# Mutating a helical minibinder against glycine cleavage system H protein

The target was a bacterial H protein, the lipoyl-bearing carrier of the glycine cleavage system.

Target sequence: MAEVRDGLRYTRTHEWVRIEGDVAVVGVTDFAQSELGDITYLELPEPGTTVKQGDSMGVIESVKAASDIYAPVSGEVIEANTAVVDSPEVVNKSPYDDAWLVKIKLSAPEEVDRLMDAEAYRKFLAETAAMA

Starting binder sequence: SYSYKYYKREFRAIRKLFYRLIKARNKKSKKIFKKYFRKAYKLYRIASKEHPKKLKDFKRQIKVMNILYGVMFKNQ

Here is the predicted structure of the unmutated complex.
């Protein structure tokens, strides 16, 4: 079963968010990496890029599938994890810790309140599996 | 000479082809893979010469191609 960490916020497109003051740290969930399989390529926005909630801001690829990475919140990208871009397999090994992808300085903090908490995300995953 | 964006698109096309060839993984797809693996290295050499400030990005593309080569041909 995919790990879901308490204390994070989640999107329907399987991004997680950890809030650190006015900064959102963003990655993909354990469920997302398990569904994609072995990650071979990552493309992330450069620092200075402005994103809006729901925008495609990057690409994550495996042999099995390719997906966009969607911005969970609006703001300015202030950091991208170049270590993970250089070693994409870290996403499979450590999706919640080493494989954070970007940090976004929030421009619309209220958007965070509309994201799922861990319990809601677990229910979302369970419902998605039942419909399969 | 071509733009950096052109080379980025060409590498992406090769990655997409390799994903399909790995899914098929038969004699024909292995032959095609080897052909385009050589093309990827030629493209890397040309792109790196034309855009030396983007060398790190092109090295990442070749790193992916090497990983995919291992997936295609290396048995566990």

The target site combined strand residues (Thr40, Tyr41, Glu43, Glu61 and Ser62), a loop (Val63 and Lys64) and a helical patch (Val85, Asp86 and Glu89). The 76-residue binder faced this mix of acidic and nonpolar groups with helices 1 and 3. Every structure and binding effect described here was predicted by computation, not measured.

## Tyr19 to Trp, Arg60 to Phe and Gln61 to Val

Computed binding went down steeply with these mutations. Binder Tyr19 had hydrogen-bonded to target Thr40 and Glu61, Arg60 had paired with target Asp86, and Gln61 had hydrogen-bonded to target Tyr41. The variant could not be placed reliably, perhaps because three polar anchors changed at once.

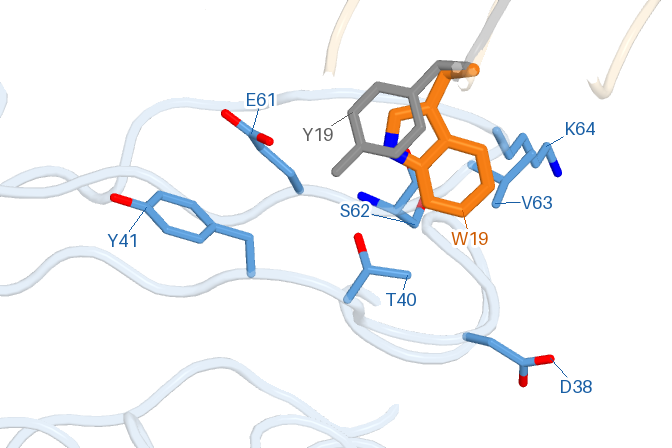
Tyr19 to Trp overlaid on the earlier pose, with the old side chain gray, the new one orange and target residues, including Thr40 and Glu61, blue. In every panel, a dashed line is a polar contact in that particular model; the discussion ignores those that don't recur across predictions.

## Lys16 to Met

Lys16 to Met was predicted to boost binding and was kept. The helix 1 lysine had made no lasting contact, whereas methionine rested against target Glu61. Even an acidic side chain has nonpolar carbons, which may have suited the flexible methionine.

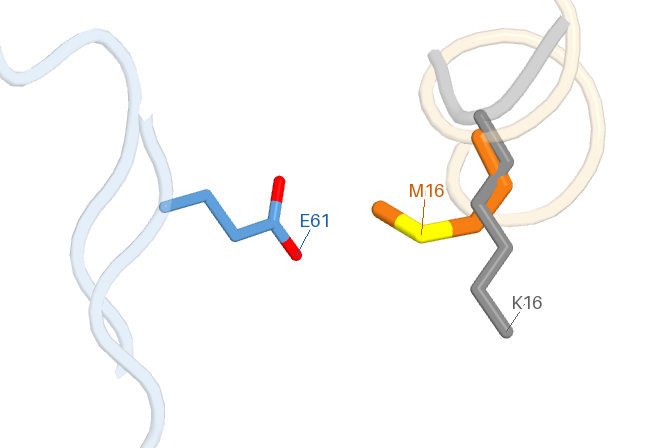
Lys16 to Met beside target Glu61.

## Lys56 to Arg and Ile67 to Lys

This helix 3 pair outperformed the best design so far in silico, and both mutations were carried forward. Position 56 traded a salt bridge with target Asp86 for glancing contact, while the previously unengaged position 67 gained one with target Glu89. The new bridge may have outweighed the loss, but neither mutation was tested alone.

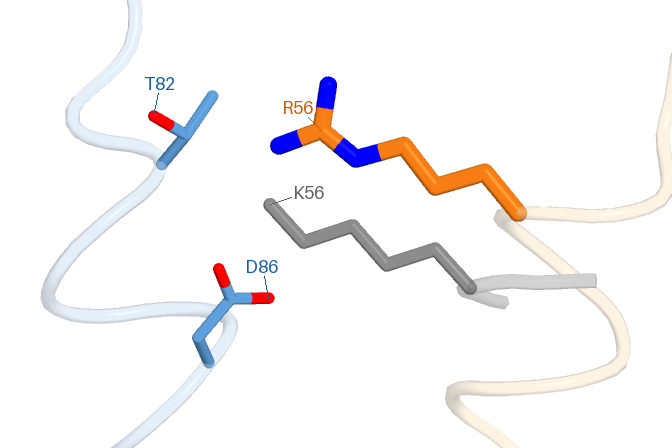
Lys56 to Arg near target Thr82 and Asp86.

## Phe37 to His

Phe37 to His left computed binding about level and was not kept. Neither ring engaged the target from helix 2. Elsewhere, binder Arg60 exchanged its salt bridge with target Asp86 for a hydrogen bond to the backbone of target Leu42.

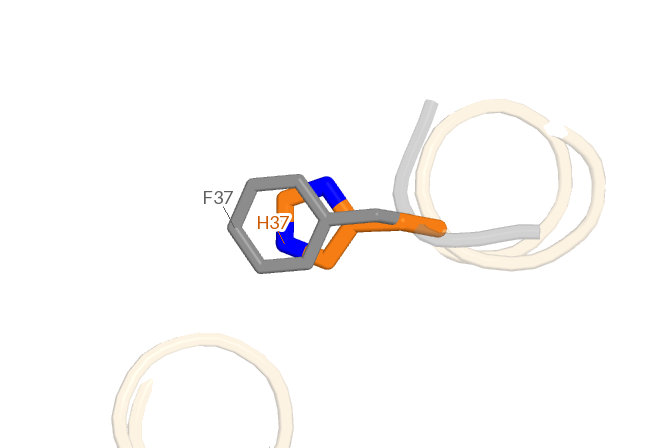
Phe37 to His, with no target residue close enough to draw.

## Lys8 to Asn

Predicted binding hardly moved with Lys8 to Asn, so lysine stayed. The shorter, neutral side chain on helix 1 lost the salt bridge to target Glu43 and only grazed the surface, suggesting that this bridge was dispensable.

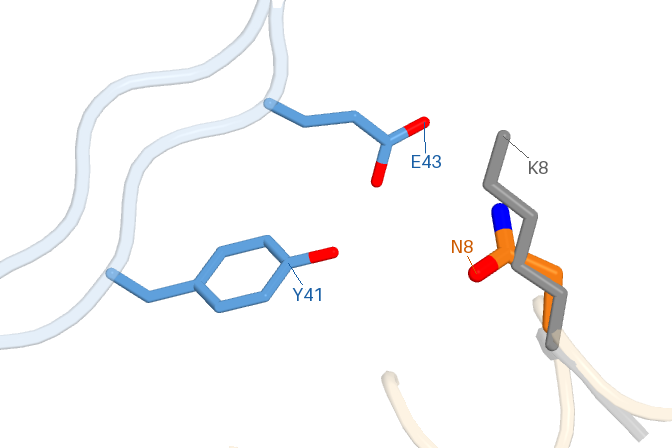
Lys8 to Asn near target Tyr41 and Glu43.

## Ile22 to Tyr

Ile22 to Tyr was predicted to diminish binding greatly. The helix 1 isoleucine had nestled against target Val63, and the variant had no dependable binding mode. The aromatic ring was probably too bulky for this small hydrophobic contact.

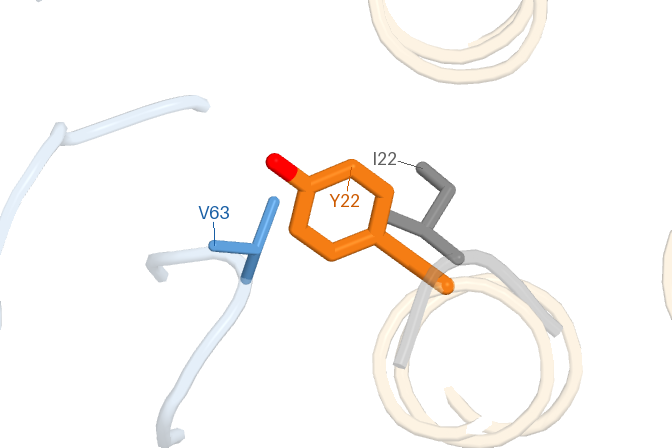
Ile22 to Tyr beside target Val63.

## Lys8 to Ile, Ile22 to Gln and Arg56 to Ala

The triple variant underperformed badly in silico. Positions 8 and 56 lost contact, Gln22 hydrogen-bonded to the backbone of target Val63, and the binder shifted. New contacts formed, but binder Met16 left target Glu61 and Tyr19 left target Thr40, which may have cost more than was gained.

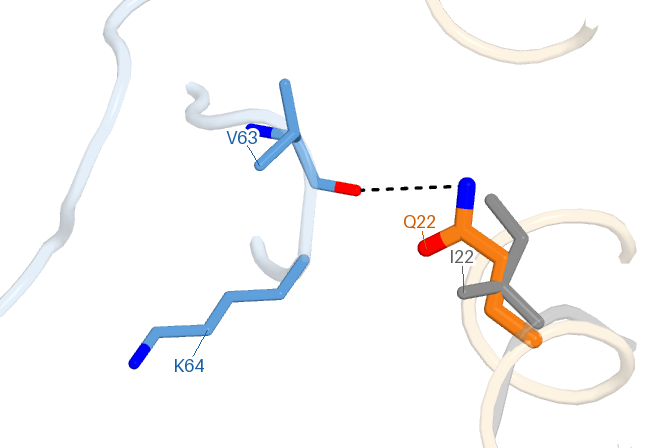
Ile22 to Gln near target Val63 and Lys64, with the old binder overlaid on the new pose.

## Arg15 to Leu and Arg60 to Leu

With these two leucines, computed binding went down sharply. Binder Arg15 had lain against target Tyr41 and paired with Glu61, while binder Arg60 had done likewise with target Val85 and Asp86. No trustworthy complex emerged, plausibly because leucine offered packing without the complementary charge.

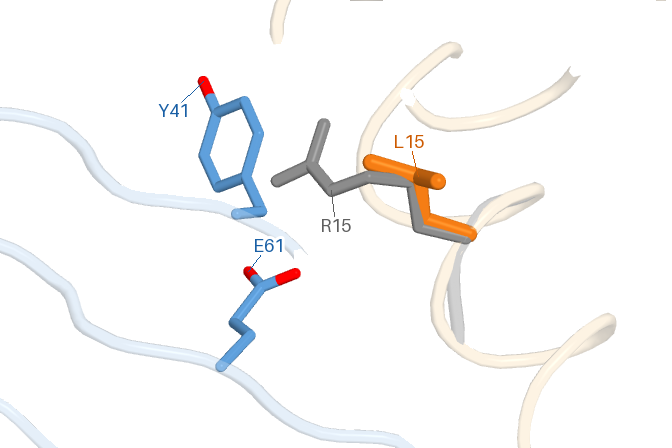
Arg15 to Leu overlaid on the earlier pose, near target Tyr41 and Glu61.

## Met16 to Lys and Lys63 to His

Together, these mutations were predicted to diminish binding. Restoring Lys16 removed the packing against target Glu61, and His63 on helix 3 lost lysine's hydrogen bond to the backbone of target Asp86. Given methionine's earlier benefit, the reversal probably explained at least part of the decline.

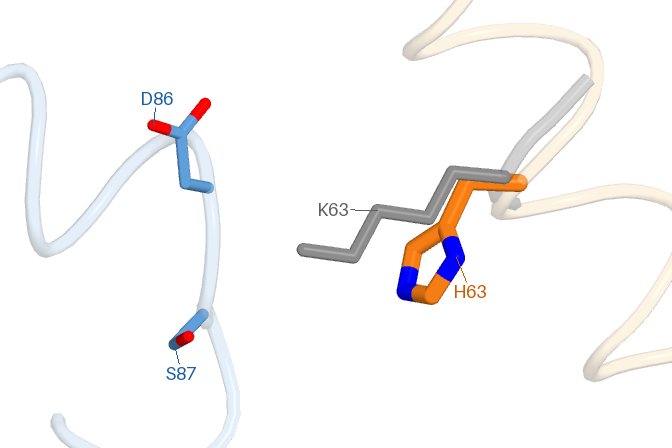
Lys63 to His near target Asp86 and Ser87.

## Ile22 to Ala

Ile22 to Ala underperformed in silico. Alanine scarcely reached target Val63, and binder Lys67 lost its bridge to target Glu89 as helix 3 contacts rearranged. Taken with the tyrosine result, this suggested that position 22 needed a medium-sized nonpolar side chain.

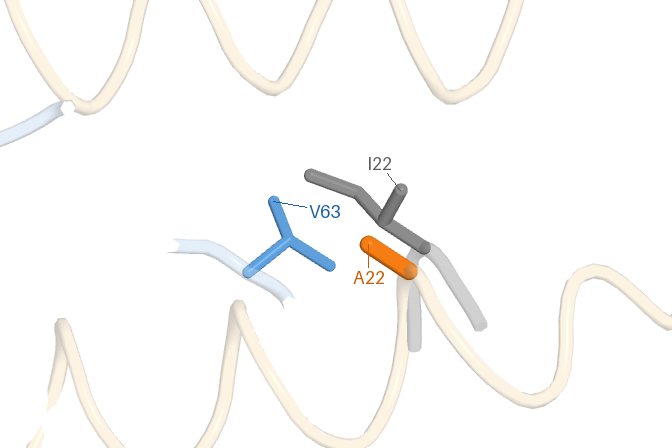
Ile22 to Ala beside target Val63.

## Asp57 to Phe

Computed binding went up with Asp57 to Phe, giving a new best design so far. The helix 3 aspartate had no stable contact, and phenylalanine only brushed target Tyr41 and Glu43. Packing against target Thr40 passed from binder Tyr19 to Val64. Removing a negative charge near an acidic surface may have mattered more than adding the ring.

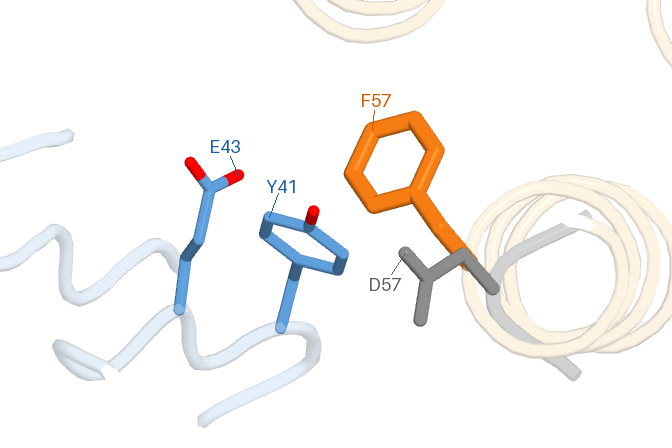
Asp57 to Phe near target Tyr41 and Glu43.

## Lys23 to Arg, Lys30 to Leu and Phe57 to Lys

This variant roughly matched the best design so far in silico and was set aside. On helix 1, position 23 moved its hydrogen bond from the backbone of target Lys64 to that of Val63, while Leu30 on helix 2 made no contact. Binder Lys57 paired with target Glu46, possibly offsetting the packing lost by binder Gln61 and Val64.

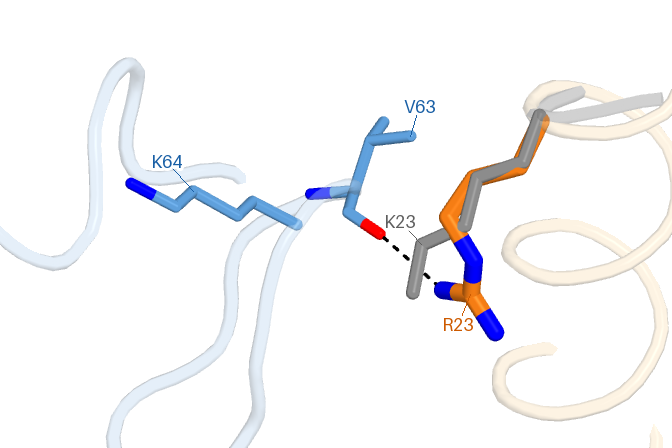
Lys23 to Arg beside target Val63 and Lys64.

## Tyr19 to Asp

Tyr19 to Asp sent computed binding far down. Tyrosine had supplied two hydrogen bonds and covered target Glu61, Ser62 and Val63, and without it the binder's placement became uncertain. Aspartate was probably too short for either role and may have repelled target Glu61.

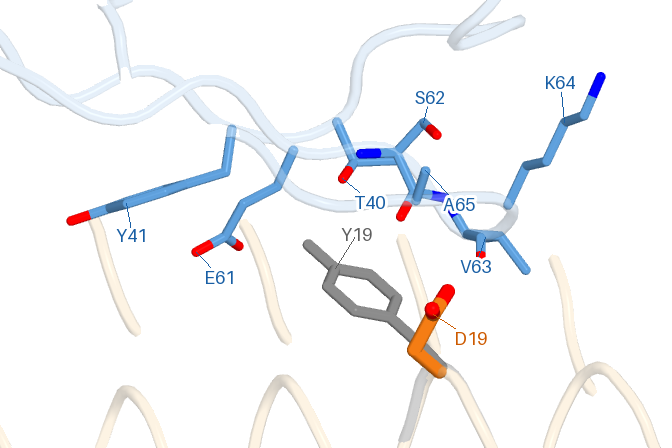
Tyr19 to Asp overlaid on the earlier pose, near target Thr40, Glu61, Ser62 and Val63.

## Lys8 to Gln, Met16 to Gln and Lys23 to Tyr

These helix 1 mutations were predicted to diminish binding severely. Binder Gln16 hydrogen-bonded to target Glu61, replacing methionine's packing against Glu61 and Ala66, while Gln8 and Tyr23 lost contact. Since losing the Lys8 bridge had been tolerated, positions 16 and 23 were the likelier causes.

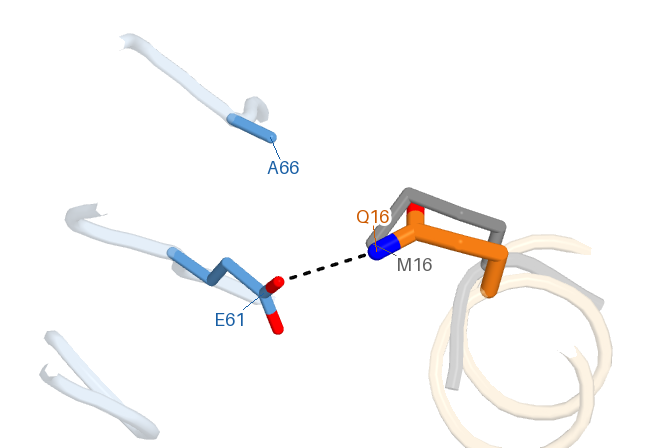
Met16 to Gln near target Glu61 and Ala66.

## Lys8 to Trp, Tyr19 to Trp and Gln61 to Phe

This aromatic trio underperformed by a wide margin in silico. The replaced residues had made polar contacts with target Glu43, Thr40, Glu61 and Tyr41, and the variant found no convincing fit. Both variants containing Trp19 fared poorly, but both also changed binder Gln61, so the cause remained unresolved.

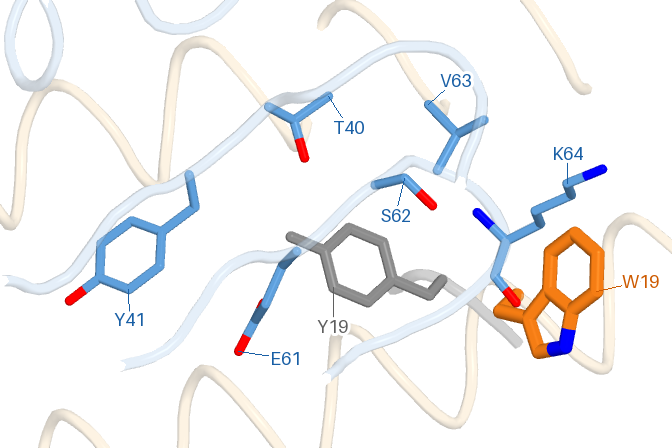
Tyr19 to Trp near target Thr40, Tyr41, Glu61 and Val63.

## Lys23 to Val and Leu68 to Ser

Computed binding went down heavily with this pair. Binder Val23 lost lysine's hold on target Val63 and Lys64, and Ser68 on helix 3 lost leucine's contact with target Thr40. Binder Met16, Ile22 and Gln61 also lost packing, suggesting that both helices had loosened.

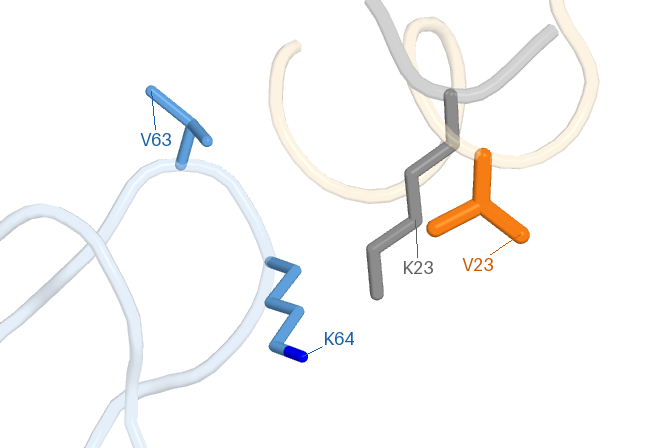
Lys23 to Val near target Val63 and Lys64.

## Lys23 to Arg, Val64 to Thr and Val71 to Ile

These three mutations were predicted to boost binding, and all were kept. Binder Arg23 hydrogen-bonded to the backbone of target Val63 instead of Lys64. On helix 3, Thr64 retained valine's contact with target Tyr41 but not Thr40, which the longer Ile71 now just reached. The contacts did not clearly explain the gain, and no single mutation could be credited.

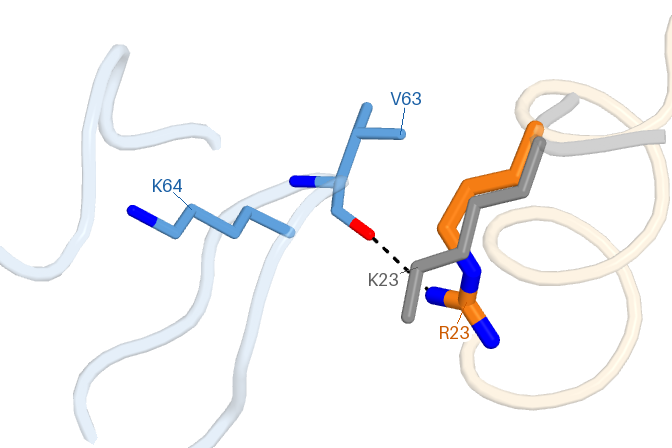
Lys23 to Arg with target Val63 and Lys64.

## Glu50 to Asp

Glu50 to Asp made no appreciable difference to predicted binding and was dropped. It shortened a helix 2 side chain without altering its charge, and neither version engaged the target.

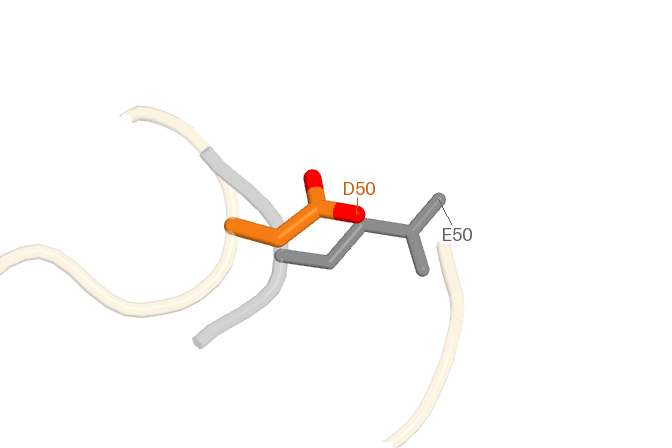
Glu50 to Asp, with no target residue near enough to show.

## Lys28 to Glu, Phe37 to His and Ile62 to Val

Computed binding held about steady, and this variant was not adopted. Binder positions 28 and 37 on helix 2 and 62 on helix 3 had no persistent target contact before or after, which probably explained why even a charge reversal was tolerated.

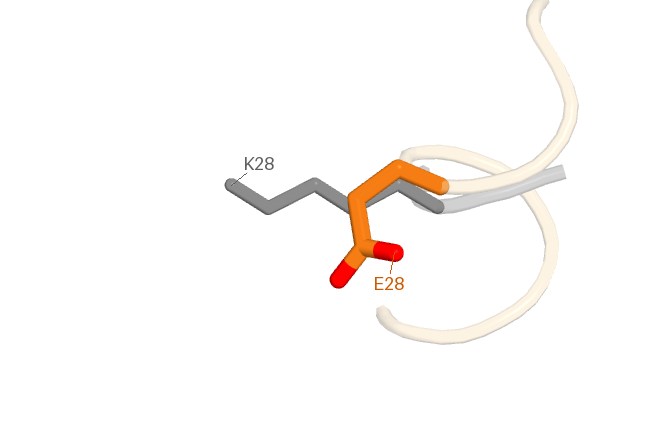
Lys28 to Glu, with no target residue within drawing range.

## The final design and what the target wanted

The best design overall carried Lys16 to Met, Lys23 to Arg, Lys56 to Arg, Asp57 to Phe, Val64 to Thr, Ile67 to Lys and Val71 to Ile. It far outperformed the starting binder in silico, with a confidently modelled interface.

Final binder sequence: SYSYKYYKREFRAIRMLFYRLIRARNKKSKKIFKKYFRKAYKLYRIASKEHPKKLRFFKRQIKTMNKLYGIMFKNQ

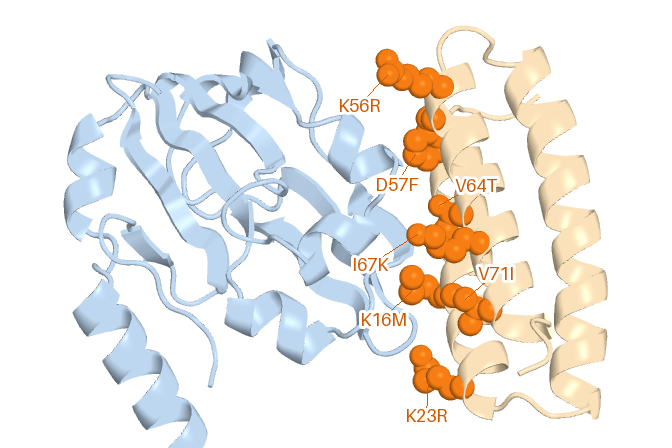
The final complex, with the target pale blue, the binder pale orange and the mutated side chains as orange spheres.

On binder helix 1, the predictions favored tyrosine at 19 to hydrogen-bond with target Thr40 and Glu61, methionine at 16 against target Glu61 and Ala66, and isoleucine at 22 against target Val63. Less direct evidence supported arginine at 15 across target Tyr41 and Glu61, and a long basic residue at 23 reaching the target loop's backbone.

On helix 3, they favored phenylalanine over aspartate at 57. In the best model, uncharged Gln61, Thr64 and Leu68 covered target Thr40 and Tyr41, while basic Arg60, Lys63 and Lys67 met target Val85, Asp86 and Glu89, although none of these six positions was tested alone.

The predictions argued against aspartate at binder position 19, a much larger or smaller residue at 22, shortening 23 and 68 together, and replacing several polar anchors with hydrophobic residues. Position 8 tolerated asparagine, and the tested helix 2 positions appeared to matter little.